# Mutating a minibinder against tRNA (cytidine(34)-2'-O)-methyltransferase

The target is tRNA (cytidine(34)-2'-O)-methyltransferase from Aeromonadales.

Target sequence: MINIVLYRPQMPQNAGNIIRLSANCGAKLHFVGPLDFFMDDKKMLRAGLDYHEIANLTVHTSFEKFMENMNPKRLIASTIHGTATPSDFSFEDEDFLLFGRETSGLPDEVMQIIPEKFRLRIPMVEKSRCLNLSNAVAVMAYEAWRQLGFIGAKLP

Starting binder: QLKDLGFDFDEFKEFFKEIFSEKAIDKLIDDDDDDDEEVGYNKILFYVIQYFKNQGLSDYVKEHYDDIKKLAKEVREKMKEFYKEQ

All structures and outcomes here come from computed predictions, and no affinity has been measured.

## 1. What does Y65F do in the binder's fourth helix?

The modelled interface holds steady, so the parent sequence stays. Phenylalanine rests against the target's Tyr51 just as tyrosine does, suggesting that the hydroxyl adds little at this stage.

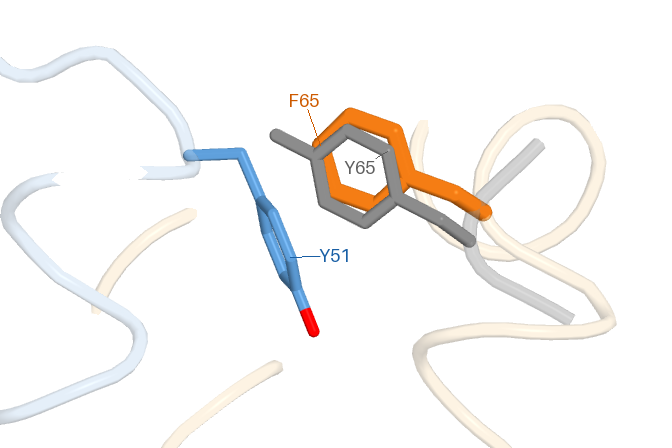
Y65F beside Tyr51, with the old side chain gray, the new one orange and target residues blue. Dashes in these pictures mark polar contacts in a single prediction; only those that persist from model to model count as bonds in the text.

## 2. How does helix 3 respond to F46V, I49L and Q50M?

The modelled interface deteriorates, and the mutant is dropped. In the parent sequence, Phe46 lies against the target's Met39, Leu57 and Val59, Gln50 hydrogen-bonds to the backbone of the last two, and Ile49 makes no lasting contact. Valine is smaller and methionine lacks the amide, but the mutant cannot be placed reliably enough to say which matters.

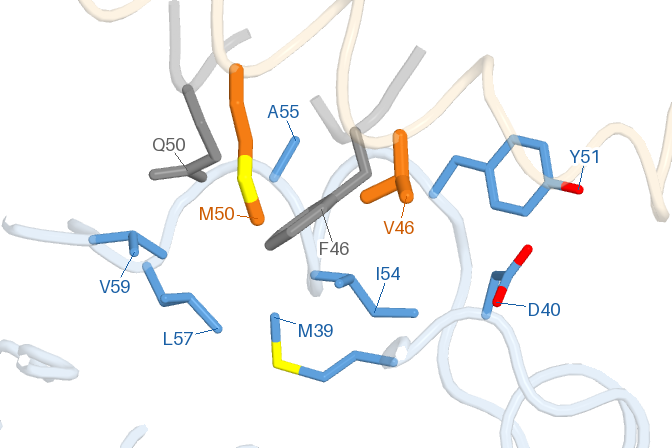
Q50M and F46V near target Met39, Leu57 and Val59.

## 3. Does E38D matter?

The modelled interface is essentially unchanged, and the mutation is not kept. The binder's loop residue Glu38 only grazes the target's Arg46, so the shorter aspartate has little to lose.

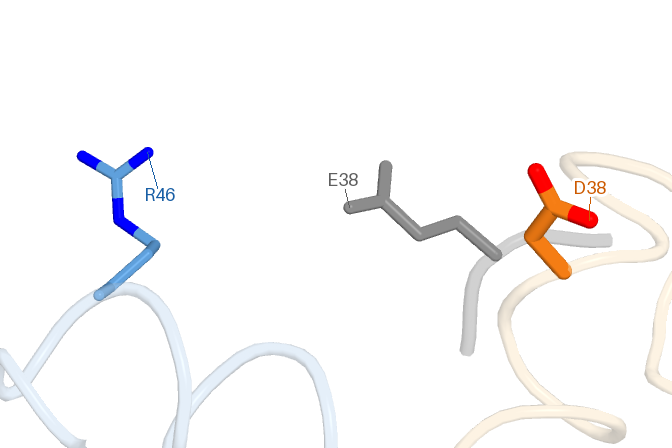
E38D near target Arg46.

## 4. What follows from I19L in helix 1?

The modelled interface improves greatly, making this mutant the parent sequence. Leucine preserves the backbone hydrogen bond to the target's Leu35 and the packing against Val59 and Thr61, and now packs against Leu35 too. Branching one carbon farther out probably suits this hydrophobic patch. Elsewhere, the binder's Ala24 trades target Phe38 for Phe37, and its Val39 gains target Leu45 and Arg46.

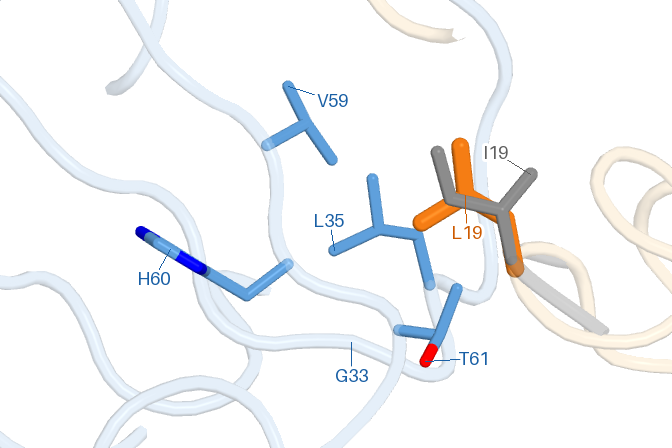
I19L among target Leu35, Val59 and Thr61.

## 5. What about S21D, L45R and K53Q?

Together they make the modelled interface deteriorate and are discarded. The binder's loop residue Ser21 hydrogen-bonds to the target's Leu35 and Asp36, whereas aspartate loses both, perhaps repelled by Asp36. In helix 3, Arg45 only brushes target Leu49, where leucine packs. Gln53 retains backbone bonds to target Ile54 and Leu57 but not Ala55.

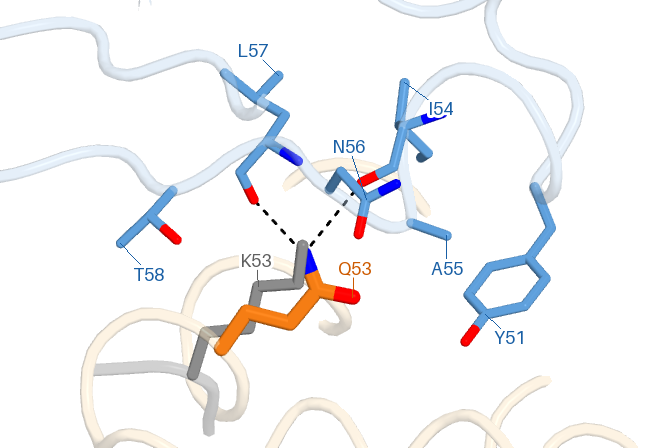
K53Q beside target Ile54, Ala55 and Leu57.

## 6. How does F46W fare?

The modelled interface deteriorates sharply, so Phe46 stays. Tryptophan keeps the target's Met39, Leu57 and Val59 and adds packing and a backbone hydrogen bond at Ile54. However, the binder's Asp36 loses its salt bridge to target Arg46, and its Val39 loses target Leu45 and Arg46. The larger ring may unsettle that neighboring loop.

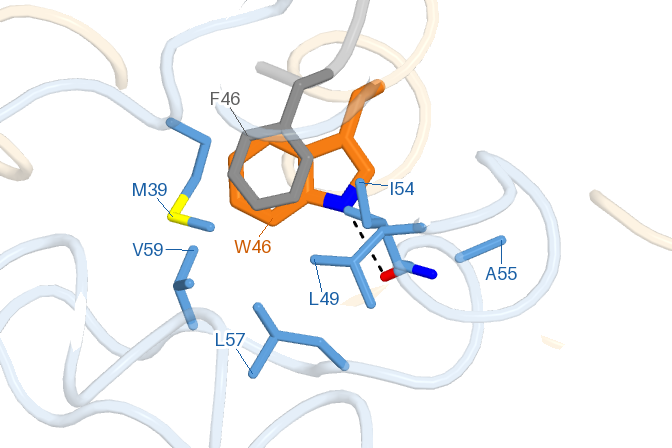
F46W among target Met39, Ile54, Leu57 and Val59.

## 7. Where do D35Q, K43L and K62I lead?

The modelled interface deteriorates, and the parent sequence stands. Neutral Gln35 gives up a loop salt bridge to the target's Lys42. In helix 3, Leu43 removes a positive charge near that lysine and swaps target Phe38 for Met39, while Ile62 in helix 4 still meets target Tyr51. The lost salt bridge is one possible cost.

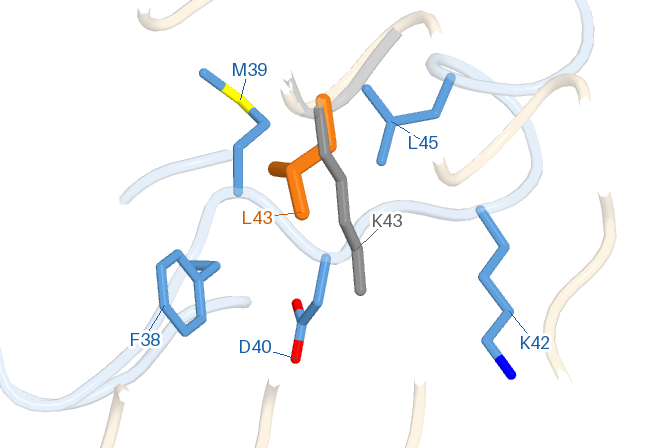
K43L near target Phe38, Met39, Lys42 and Leu45.

## 8. What happens with S21A, F46Y and Y65F?

This mutant is set aside, as the modelled interface deteriorates badly. Ala21 keeps the bond between its backbone and the target's Leu35 but lacks serine's hydroxyl bonds. Tyr46 loses target Val59, perhaps because a hydroxyl suits that greasy surface poorly. Phe65 loses target Tyr51 and the bond that Tyr65 now makes to the target's Leu49 backbone.

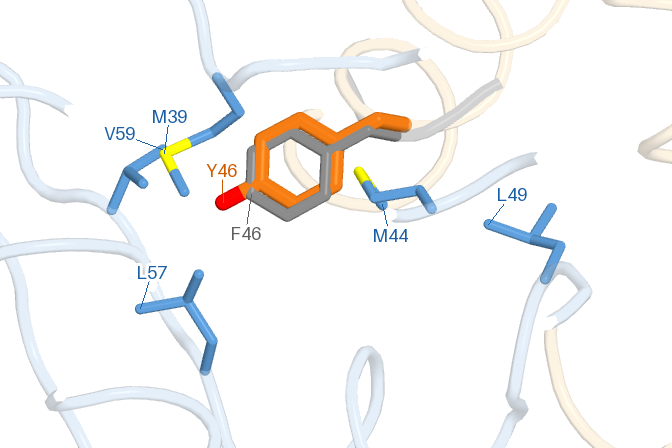
F46Y near target Met39, Leu57 and Val59.

## 9. What comes of K27M, L45M and K53Y?

The modelled interface deteriorates, and none is retained. The binder shifts, with Tyr53 replacing lysine's backbone bonds to target Ile54, Ala55 and Leu57 with a bond to Tyr51 and packing on Ile54 and Ala55. Met45 loses target Leu49, while position 27 in helix 2 remains peripheral.

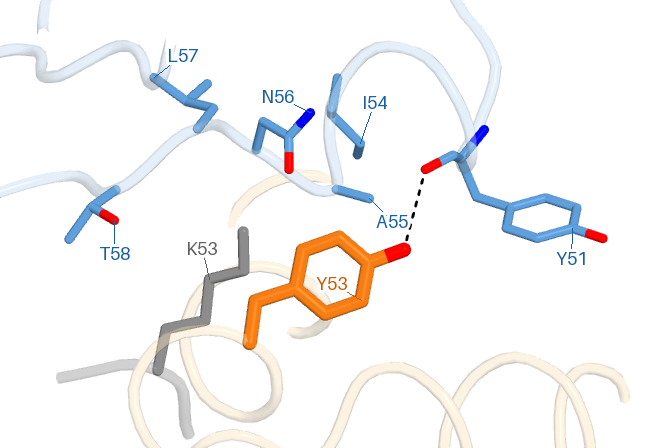
K53Y beside target Tyr51, Ile54, Ala55 and Leu57.

## 10. How do K43F and K62D play out?

With this pair the modelled interface deteriorates, leaving the parent sequence in place. Phe43 gains the target's Met39 and Asp40 but loses Phe38. The short Asp62 no longer contacts target Tyr51, and the binder's Leu19 stops packing against target Leu35. Either mutation could be responsible.

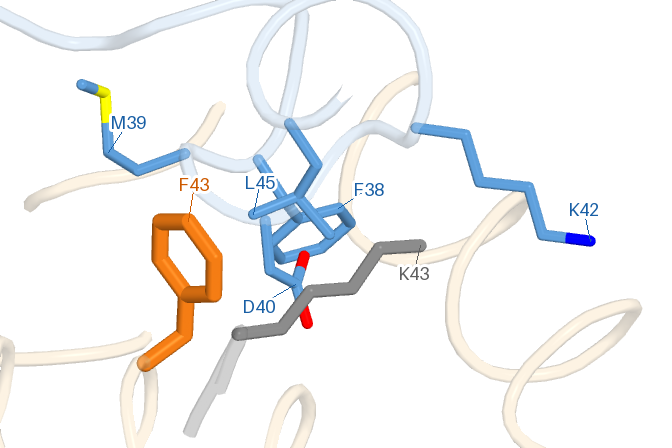
K43F near target Phe38, Met39, Asp40 and Leu45.

## 11. What is the effect of F16N?

The modelled interface deteriorates steeply, and Phe16 is retained. Its ring in helix 1 meets the target's Phe38, a contact that small, polar asparagine fails to hold. The binder's Asp36 and Val39 also lose their partners, so the ring may help support the surrounding structure.

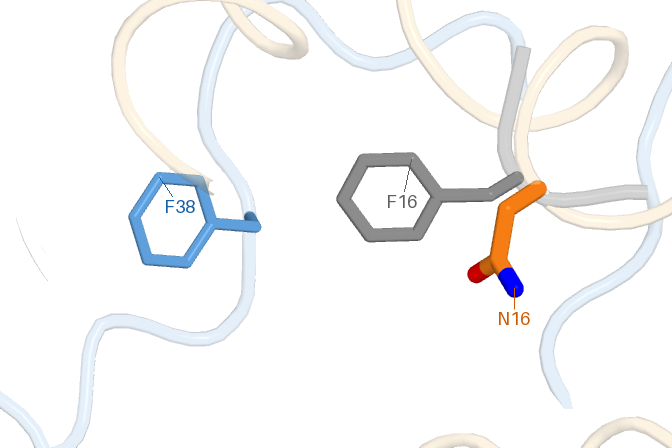
F16N beside target Phe38.

## 12. How about K27W, K53L and N54L?

The modelled interface deteriorates, so these go no further. Trp27 adds contacts with the target's Phe38 and Asp40. Leu53 and Leu54 touch target Ile54 and Thr58, but cannot make the side-chain hydrogen bonds that lysine and asparagine offer the target backbone. Those bonds may be worth more than the new packing.

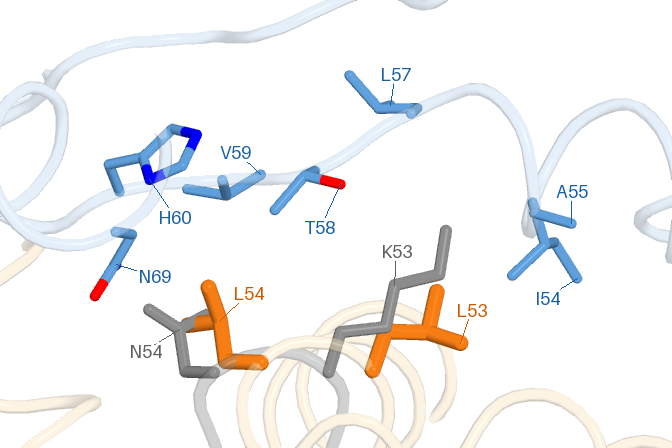
K53L and N54L along target Ile54, Leu57, Thr58 and Val59.

## 13. What do E18L, L19Y and D36Q bring?

The modelled interface deteriorates severely, and the mutant is abandoned. In the parent sequence, Glu18 touches target Thr61, Leu19 fits among Leu35, Val59 and Thr61, and the binder's Asp36 pairs with target Arg46. Tyrosine may be too bulky for that patch, but with no dependable binding position predicted, this is a guess.

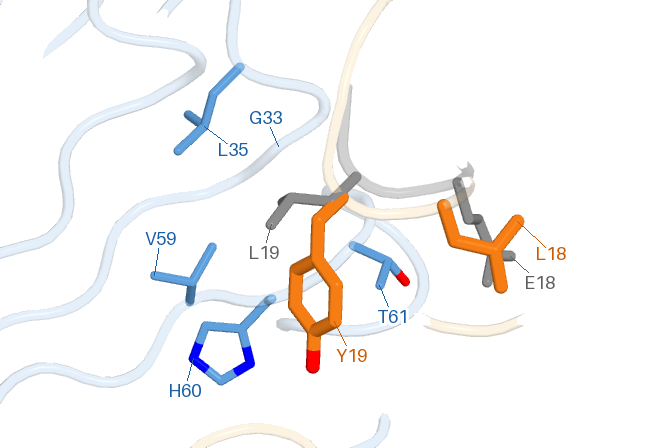
L19Y and E18L near target Leu35, Val59 and Thr61.

## 14. How does the binder take I44F, Q50E and S58E?

The modelled interface deteriorates, and the parent sequence carries on. Glu50 gains the target's His52 and still bonds to Val59, but loses the Leu57 backbone bond, plausibly because a carboxylate cannot donate hydrogen bonds. Phe44 in helix 3 and Glu58 in helix 4 lose only glancing contacts.

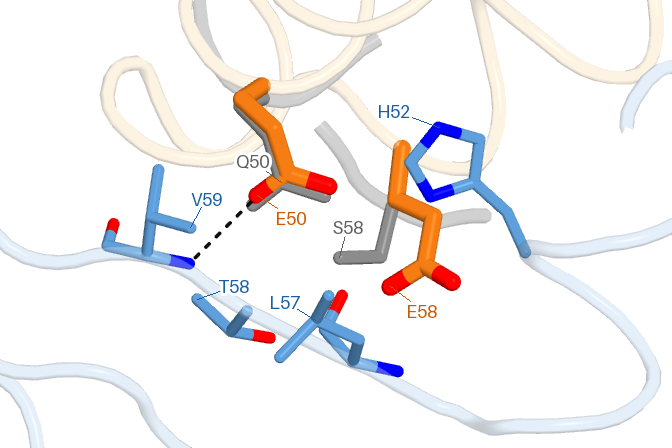
Q50E and S58E, with target His52, Leu57 and Val59.

## 15. What results from F46I, N54V and K62F?

These are left behind because the modelled interface deteriorates. Ile46 keeps the target's Met39 and finds Leu49, but no longer reaches Leu57 or Val59. Val54 cannot reproduce asparagine's bond to the target's Val59 backbone, while Phe62 maintains contact with Tyr51. Both losses lie along one target strand, which may explain the decline.

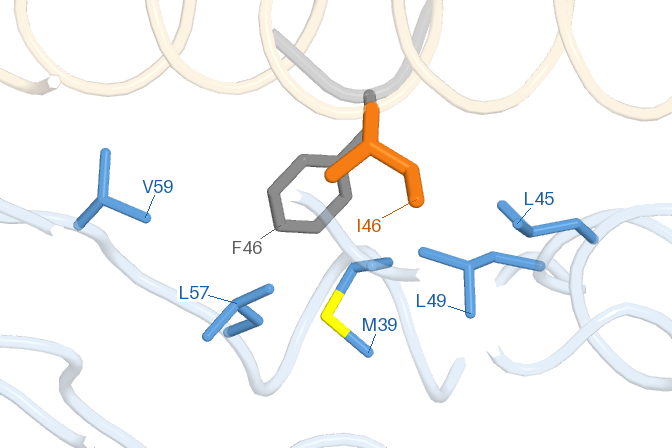
F46I among target Met39, Leu49, Leu57 and Val59.

## 16. What happens under D36E, K43E and Y47V?

The modelled interface improves, and this mutant becomes the parent sequence. Glu43 hydrogen-bonds to the backbone of the target's Met39 and Asp40 and removes a positive charge near Lys42. That may outweigh its closeness to acidic Asp40, Glu36's lost salt bridge to target Arg46, and Val47's lost packing on target Phe38 and Met39. No mutant tests these mutations separately.

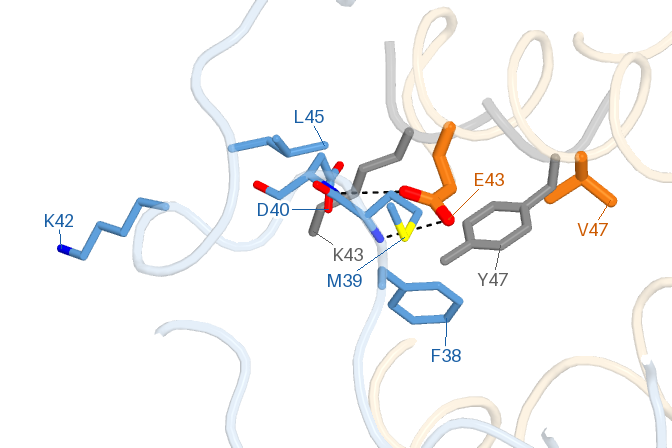
K43E and Y47V near target Phe38, Met39, Asp40 and Lys42.

## 17. What do F20Y and A24M change?

The modelled interface improves, and both are kept. In helix 2, Met24 retains alanine's contacts with the target's Asp36 and Phe38 and extends to Phe37. Tyr20, in the preceding loop, gives up Phe37 but keeps target Leu35 and Phe38. The longer methionine may cover this aromatic loop better, though the credit belongs to the pair.

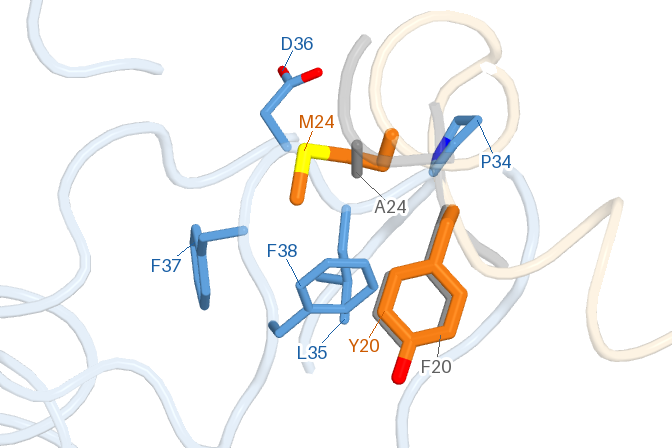
F20Y and A24M against target Leu35, Asp36, Phe37 and Phe38.

## What does this target want from a binder?

The best design carries I19L, F20Y, A24M, D36E, K43E and Y47V, and its confidently modelled interface is far better than the starting one.

Final binder: QLKDLGFDFDEFKEFFKELYSEKMIDKLIDDDDDDEEEVGYNEILFVVIQYFKNQGLSDYVKEHYDDIKKLAKEVREKMKEFYKEQ

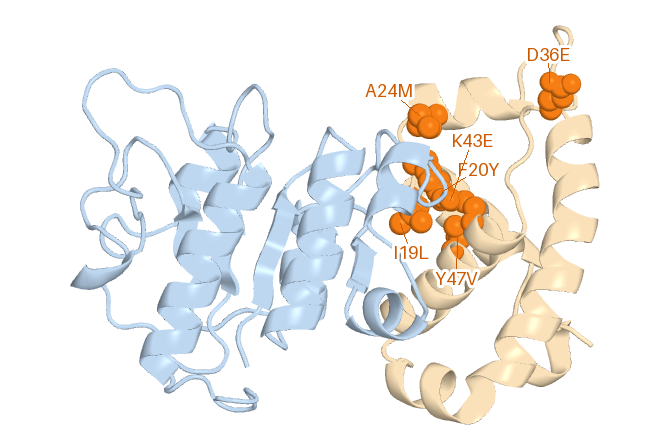
The final complex, with the target pale blue, the binder pale orange and mutated side chains as orange spheres.

Along the target loop from Leu35 to Asp40, the predictions favor hydrophobic cover alongside backbone hydrogen bonds. In the binder, that means leucine at 19, the clearest single gain, an aromatic at 20 paired with methionine at 24, serine's small hydroxyl at 21, and glutamate at 43. Phe16 also appears worth keeping, although it has no steady target contact in the final model.

At the target's Leu57 to Val59 strand, the predictions favor phenylalanine at binder position 46, with Gln50, Lys53 and Asn54 bonding to exposed backbone. Evidence for those three polar residues comes only from combined mutations.

The predictions disfavor enlarging Phe46 to tryptophan or replacing Phe16 with asparagine. Less certainly, they argue against smaller or more polar residues at 46, tyrosine at 19, aspartate at 21, and trading the backbone-bonding side chains for hydrophobic ones.